Side-chain swaps in a minibinder against a TerB family protein

The site posed a problem of mixed chemistry: tryptophan and phenylalanine rings lay among arginines, lysines and aspartates, so a binder had to cover greasy surface while accommodating the charges beside it. The target was a TerB family tellurite resistance protein from Ignavibacteriota, possibly a single domain of it, and the binder was a helical minibinder of 87 residues. All structures and binding effects here were computed, and none was measured.

Target sequence: MIPEFKSLNPEEAQLMLDAPALLTILIAGVEGEIDNKEKDWAVRIAQFRARDRHSIMQNYYEEVSGHFNETLESLLKTLPKDTEERSKYIINELKKINNIIPKLDKKFASEFYKGYLAFRVQVAKASGGLWGYGSISREEQKIIDMEILKPPKED

Starting binder: DEEEDEEFREVAREMLEMMLEDAEEYIKKLLKKRKLSKKEREELYERKAEGFYDFFSEEESSFTDILEKEISKFLKFLYYLIFVKFP

Folding the sequences together gives this model.
Amino acid sequence: MIPEFKSLNPEEAQLMLDAPALLTILIAGVEGEIDNKEKDWAVRIAQFRARDRHSIMQNYYEEVSGHFNETLESLLKTLPKDTEERSKYIINELKKINNIIPKLDKKFASEFYKGYLAFRVQVAKASGGLWGYGSISREEQKIIDMEILKPPKED
Amino acid sequence: DEEEDEEFREVAREMLEMMLEDAEEYIKKLLKKRKLSKKEREELYERKAEGFYDFFSEEESSFTDILEKEISKFLKFLYYLIFVKFP
Repeated sequence: MIPEFKSLNPEEAQLMLDAPALLTILIAGVEGEIDNKEKDWAVRIAQFRARDRHSIMQNYYEEVSGHFNETLESLLKTLPKDTEERSKYIINELKKINNIIPKLDKKFASEFYKGYLAFRVQVAKASGGLWGYGSISREEQKIIDMEILKPPKED
Repeated sequence: DEEEDEEFREVAREMLEMMLEDAEEYIKKLLKKRKLSKKEREELYERKAEGFYDFFSEEESSFTDILEKEISKFLKFLYYLIFVKFP
């Protein structure tokens, strides 16, 4: 368990570690299947964040990126097969993170939330196959516009 | 401080390569369907170039300054794709 999760139980810690993979499936899989390019983009984003030497998120994203493909495969095997049921399940799981955030260091929680906001858009742009205007589909935009995680209460 | 950031820059370059590959695939498919005017190519370049910057600024606004050399290099490749490789 990484030090940043010392206040969490094992299930909460695992959900935090699963969150980027859950988001990837939710956004990139909103219209069905997720291909290897979308998976590659998601893990690369986590690797990029793990290499930012000025980020307090390094330990988190190092752990995420190190197990990302394993986590993704495990989730795809166990999540509902129907796309709409899968999306609803993932949204409900991610919403549990709102109860975890108050238990975390405030700066870590703030940086996690900023990363969550960016990650959604980055994954959606990757699944659209092109960066720039018109790369995010209408279905992906609906998910991005959803308030799944609330901003941390603080300054 | 370039050497302190080398691993960070390496991953950034790999991501820029992926963006460029996506742009090339898009341009090929578009040009198989129709010709583009010079003005349309300029607009395409501006849209795609904005995407390269937006990706990094969505992470952190300072990243476009930190990665200026890397982004600028790949924008030259993007220009080549849009105006030279597929005339």

Each trial was built on the incumbent, the best design so far, and compared with it. Swaps always refer to binder residues.

Trial 1 combined V11F and E50K. V11, in the first helix, had rested on target F48, while E50, in the second, had grazed target Y133. The predicted interaction with the target suffered. The new ring reached target Q47 and R51 as well as F48, but binder M15 lost target I45, and K50 found no steady partner. The larger side chain may have disturbed neighbouring packing, although the charge reversal could also have contributed.

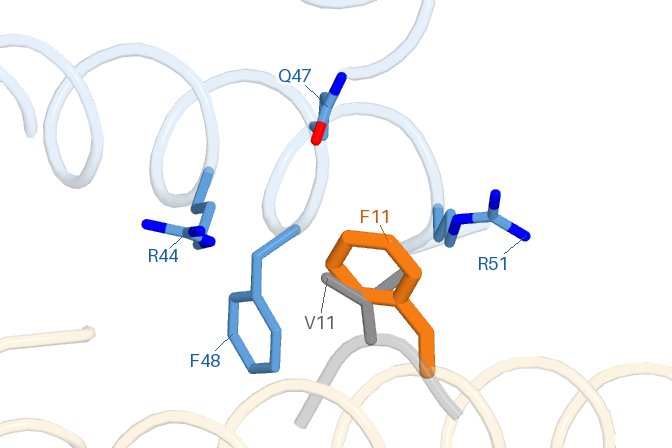
V11F near target R44, Q47, F48 and R51, with the old side chain gray, the new one orange and target residues blue. Dashes in these pictures mark polar contacts in a single prediction; the text goes by what most predictions agree on, which may be fewer bonds.

Trial 2 paired E7Q with V11E. E7, in the first helix, had formed a salt bridge with target R51, and V11 had touched target F48. The expected effect on affinity was detrimental. Q7 only brushed R51, while E11 bridged to target R44 and lay against F48 and R51. The new ion pair apparently did not repay the loss of the old one and the placement of a charge beside an aromatic ring.

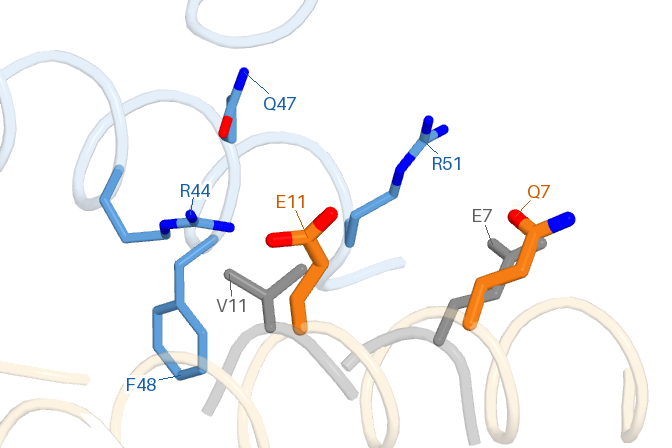
V11E and E7Q with target R44, Q47, F48 and R51.

Trial 3 made E59D and L67K. E59, in the loop after the second helix, had lain against target F48 and R49, forming a salt bridge with R49 and a hydrogen bond with target Q122. L67, in the third helix, had also touched F48. The pair weakened predicted binding. The shorter D59 kept only the salt bridge, and K67 made no lasting contact. Both swaps uncovered F48, a plausible cause of the decline.

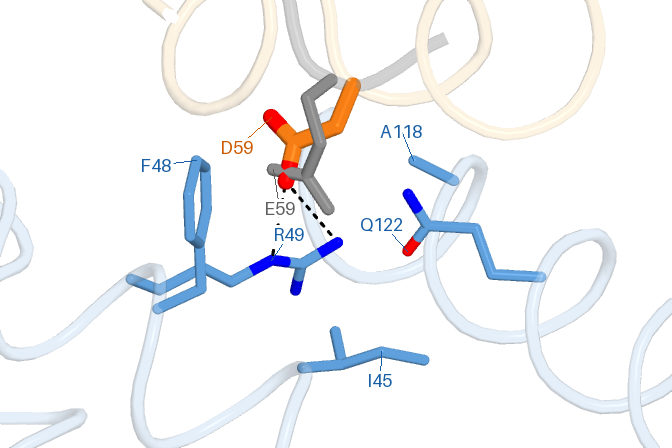
E59D among target I45, F48, R49, A118 and Q122.

Trial 4 introduced M15R and M19E in the first helix. M15 had nestled among target W41, R44, I45 and F48, and M19 had met target W41 and W131. In this binder, the swaps sharply reduced modelled binding, and no reliable placement on the target emerged. Burying charges where flexible, nonpolar methionines had fitted was probably costly, especially an arginine beside target R44.

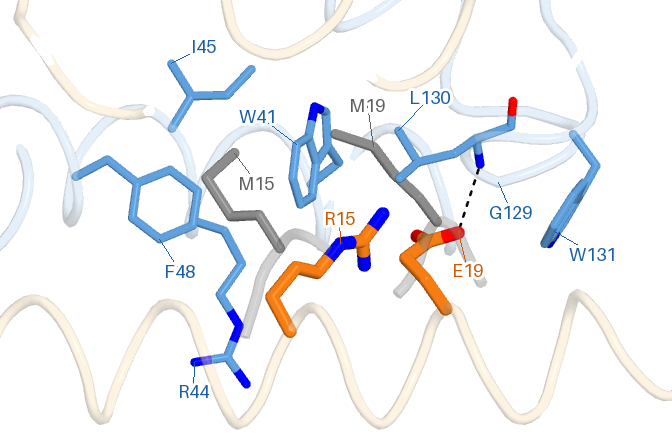
M15R and M19E with target W41, R44, I45, F48, L130 and W131.

Trial 5 changed the binder by E7D and M15S, shortening the partner of target R51 and the methionine that spanned target W41, R44, I45 and F48. Predicted binding was impaired. D7 lost its salt bridge, and S15 kept W41 and R44 but no longer reached I45 or F48. Both positions seemed to need their length, though the separate costs were unknown.

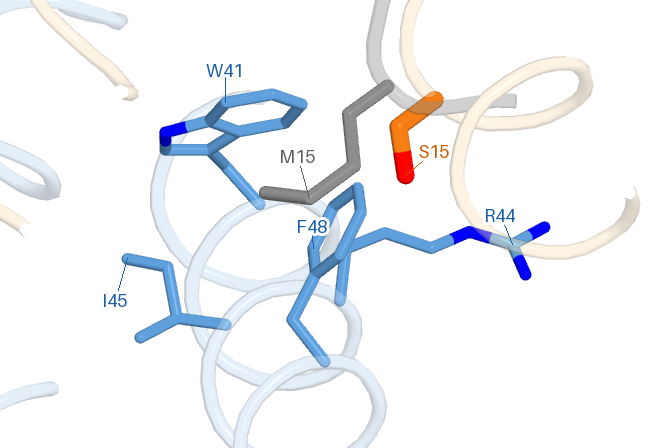
M15S beside target W41, R44, I45 and F48.

Trial 6 made the single swap F55P in the second helix, where the phenylalanine had pressed against target W41, Q122 and W131. The computed interaction suffered severely, and the complex could not be modelled with confidence. Proline removed a broad aromatic surface and lacks the backbone NH that a helix uses for hydrogen bonding, so both packing and helix shape were probably damaged.

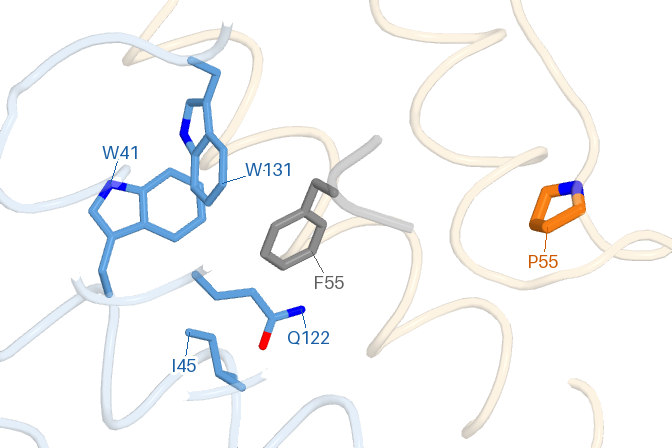
F55P laid onto the earlier design's pose, with target W41, I45, Q122 and W131.

Trial 7 combined D22E and L67V. D22, in the first helix, had formed a salt bridge with target K37 and touched target G129 and L130, while L67 had met target F48. No effect on affinity was expected, and the incumbent stayed. The longer E22 gave up those contacts to lie against target W41 and W131, hydrogen bonding to W41. V67 still reached F48, but binder F63 no longer did. Gains and losses may have cancelled.

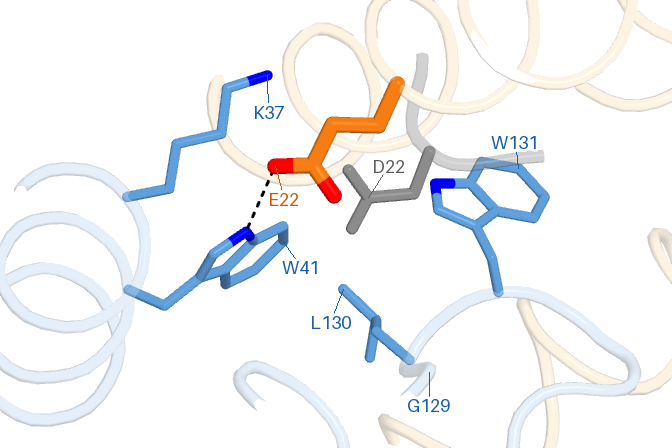
D22E among target K37, W41, G129, L130 and W131.

Trial 8 made K48E and F56M in the second helix. Binder K48 had donated a hydrogen bond to the backbone of target W131, and F56 had rested on target F48. Together the swaps greatly weakened predicted binding, leaving no trustworthy bound structure. Glutamate cannot normally donate that bond, and methionine lacks a flat ring to set against F48. Either loss could have been responsible.

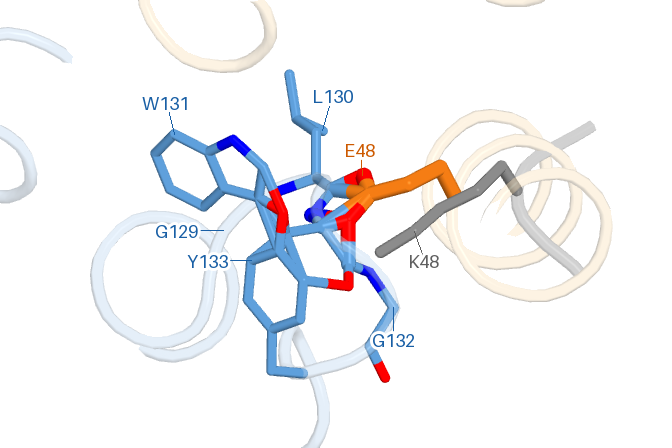
K48E beside the target loop from G129 to Y133.

Trial 9 tested E59Q alone, at the loop glutamate that had contacted target F48, R49 and Q122. In this binder, the swap boosted predicted binding, and the variant became the incumbent. Q59 lay along R49 and hydrogen bonded to it, while binder S62 gained hydrogen bonds to target D52. A neutral amide of the same length may have kept a polar link to R49 at a lower cost of shedding water. The salt bridge was evidently dispensable, and keeping it with aspartate had not rescued trial 3.

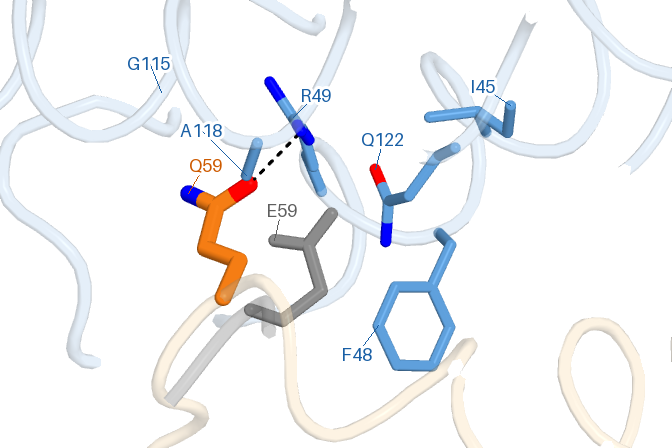
E59Q among target I45, F48, R49, A118 and Q122.

Trial 10 changed the binder by V11I and Q59L. V11 had been touching target Q47 and F48, and Q59 had been hydrogen bonded to target R49. A large impairment of computed binding followed. I11 added target R51, but L59 left R49 for F48, and binder M15 again lost target I45. Leucine's inability to hydrogen bond was a likely cause, though extra bulk at position 11 may also have mattered.

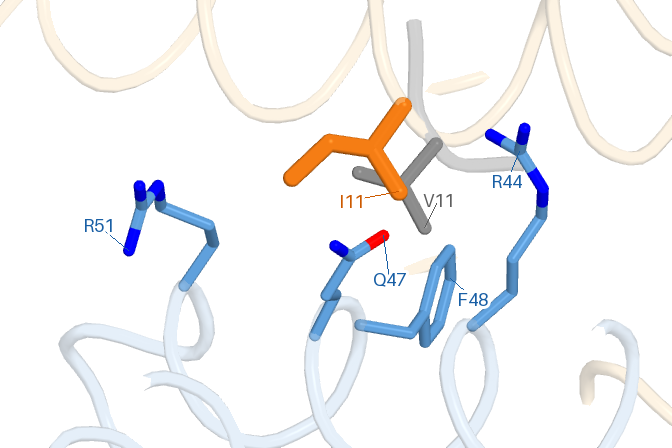
V11I near target R44, Q47, F48 and R51.

Trial 11 paired Q59L with S62D in the loop. Q59 had engaged target R49, while S62 had hydrogen bonded to target D52 and touched target H54. The predicted interaction suffered badly, with no dependable docking arrangement. Leucine again removed the polar partner of R49, and the new aspartate would probably have repelled D52. Neither swap was tested alone.

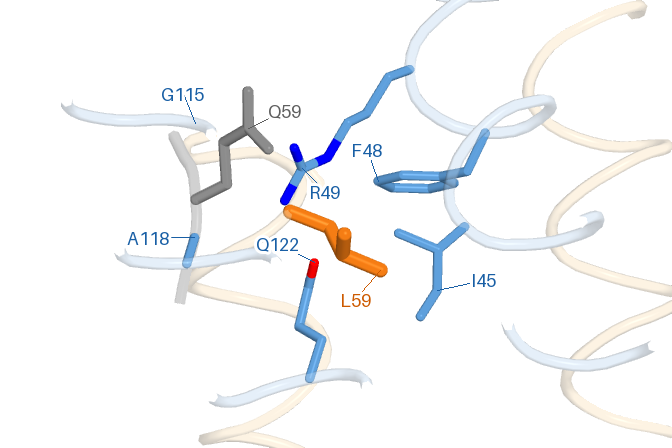
Q59L laid onto the earlier design's pose, with target I45, F48, R49, A118 and Q122.

Trial 12 made S61T and F63Y in the same loop. S61 had only skimmed target D52, and F63 had been lying against target D52 and R53. The expected effect on affinity was beneficial, and both swaps were kept. T61 hydrogen bonded to D52, and Y63 rested on D52 and target H54. Target R53 exchanged its salt bridges with binder E4 and D5 for one with E7. Threonine's branching may have steadied its hydroxyl toward D52, although tyrosine could have shared the credit.

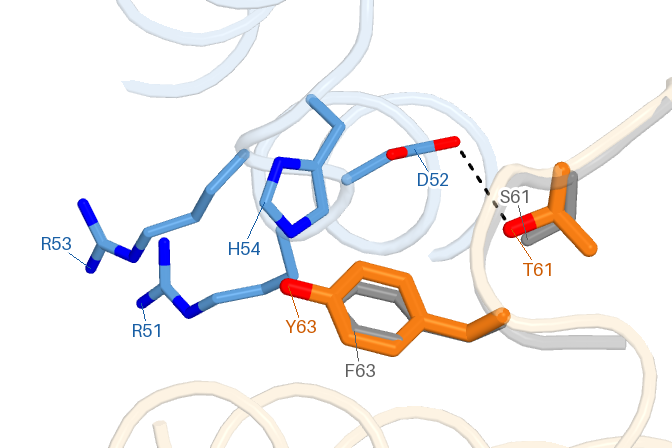
F63Y and S61T with target R51, D52, R53 and H54.

Trial 13 combined A12V and F52A. A12, in the first helix, had scarcely reached target F48, while F52, in the second, had leaned on target W131. The pair improved predicted binding and joined the incumbent. V12 now met F48, whereas A52 made only faint contact with W131. Binder F55 shifted from W131 toward target K125, and L67 left F48. Valine plausibly filled a gap beside F48, and removing the bulky ring may have let the helices settle differently.

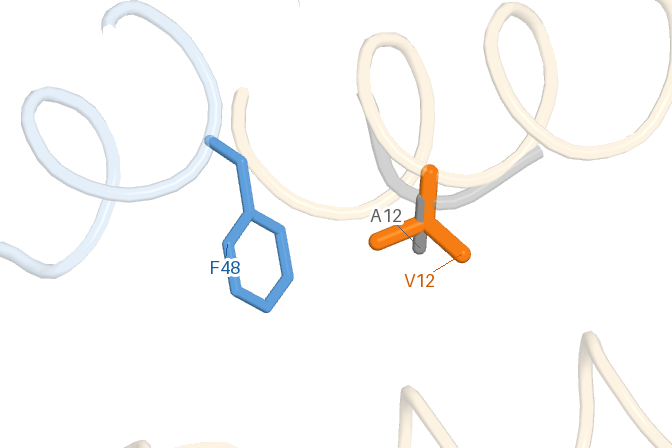
A12V beside target F48.

Trial 14 made E7Q and F55Y. E7 had been bridging to target R53, and F55 had been touching target W41, I45, Q122 and K125, with a backbone hydrogen bond to Q122. In this binder, the swaps reduced modelled binding. Q7 had no salt bridge and merely grazed target R51, while Y55 retained only its packing on W41 and Q122. The added hydroxyl may have fitted poorly near nonpolar I45, but E7Q had also featured in an earlier loss.

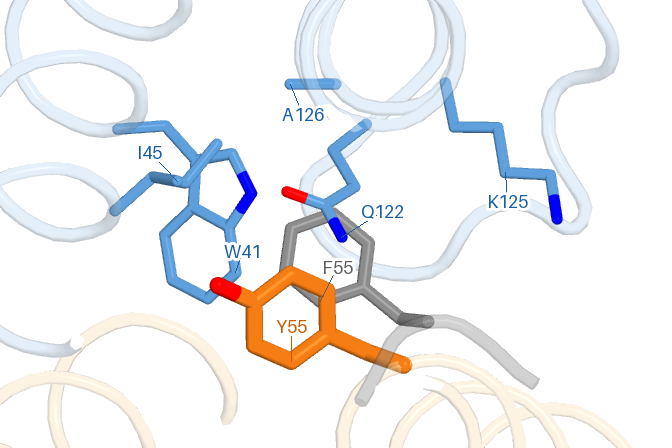
F55Y among target W41, I45, Q122, K125 and A126.

Trial 15 changed the binder by A52G and Y63H. A52 had lightly touched target W131, and Y63 had rested on target D52. Predicted binding was heavily impaired, and no convincing complex formed in the model. Those modest contacts did not explain so large a loss. Glycine may have loosened the second helix, or the smaller, more polar histidine may have supported the loop less well.

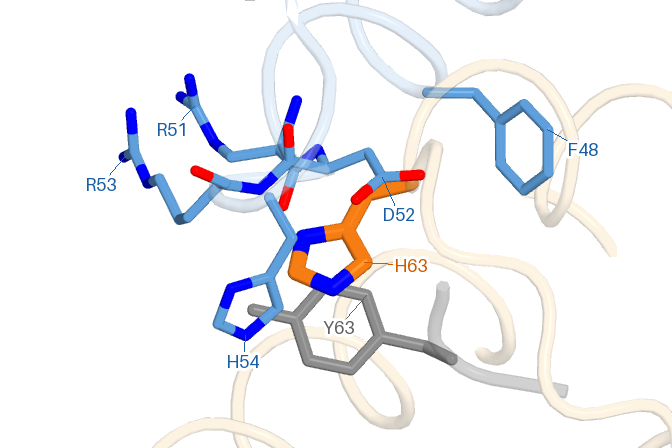
Y63H laid onto the earlier design's pose, with target F48, R51, D52, R53 and H54.

Trial 16 paired E14K with D22E in the first helix. E14 had formed a salt bridge with target R44, and D22 had bridged to target K37 and touched target W131. The predicted interaction benefited, and the variant became the incumbent. E22 lay against K37, W41 and W131 and hydrogen bonded to both tryptophans, while binder Q59 and T61 gained contact with target F48. K14 still touched R44 but brought like charges together, so its contacts offered no explanation for the gain. Glutamate's reach was a plausible source, but D22E had brought no net gain alongside L67V in trial 7, so any benefit probably depended on the accompanying changes.

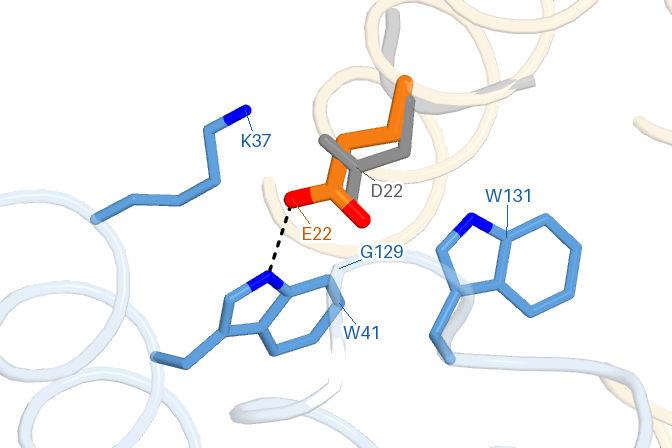
D22E among target K37, W41, G129 and W131.

That variant was the best overall, carrying A12V, E14K, D22E, F52A, E59Q, S61T and F63Y. Its predicted binding was far better than that of the starting design, and its interface was modelled with confidence.

Final binder: DEEEDEEFREVVRKMLEMMLEEAEEYIKKLLKKRKLSKKEREELYERKAEGAYDFFSEQETSYTDILEKEISKFLKFLYYLIFVKFP

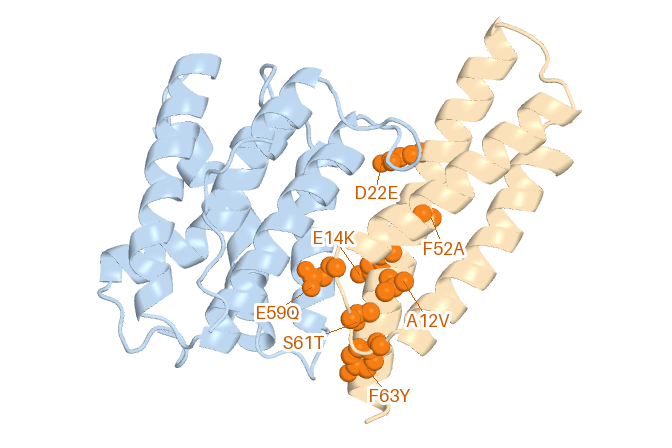
The final complex, with the target pale blue, the binder pale orange and side chains that differ from the start as orange spheres.

The predictions favored nonpolar cover over target W41, I45, F48 and W131. In the binder, this came from methionines at 15 and 19, phenylalanines at 8, 55 and 56, and compact valines at 11 and 12, with alanine sufficing at 52. Around that core, they favored glutamate at 7 for the target's arginines, glutamate at 22 for its tryptophan NH groups, and lysine at 48 beside W131. In the loop, they favored neutral glutamine at 59 for target R49, with threonine at 61, serine at 62 and tyrosine at 63 around target D52.

The changes to avoid were proline at 55 and, on the less certain evidence of paired swaps, charged or undersized residues in place of the methionines, larger residues at 11, loss of charge or length at 7, glutamate at 48, glycine at 52, tyrosine at 55, aspartate or leucine at 59, aspartate at 62 and histidine at 63. Overall, the predictions favored close packing and well-placed hydrogen bonds over pairing every target charge with its opposite.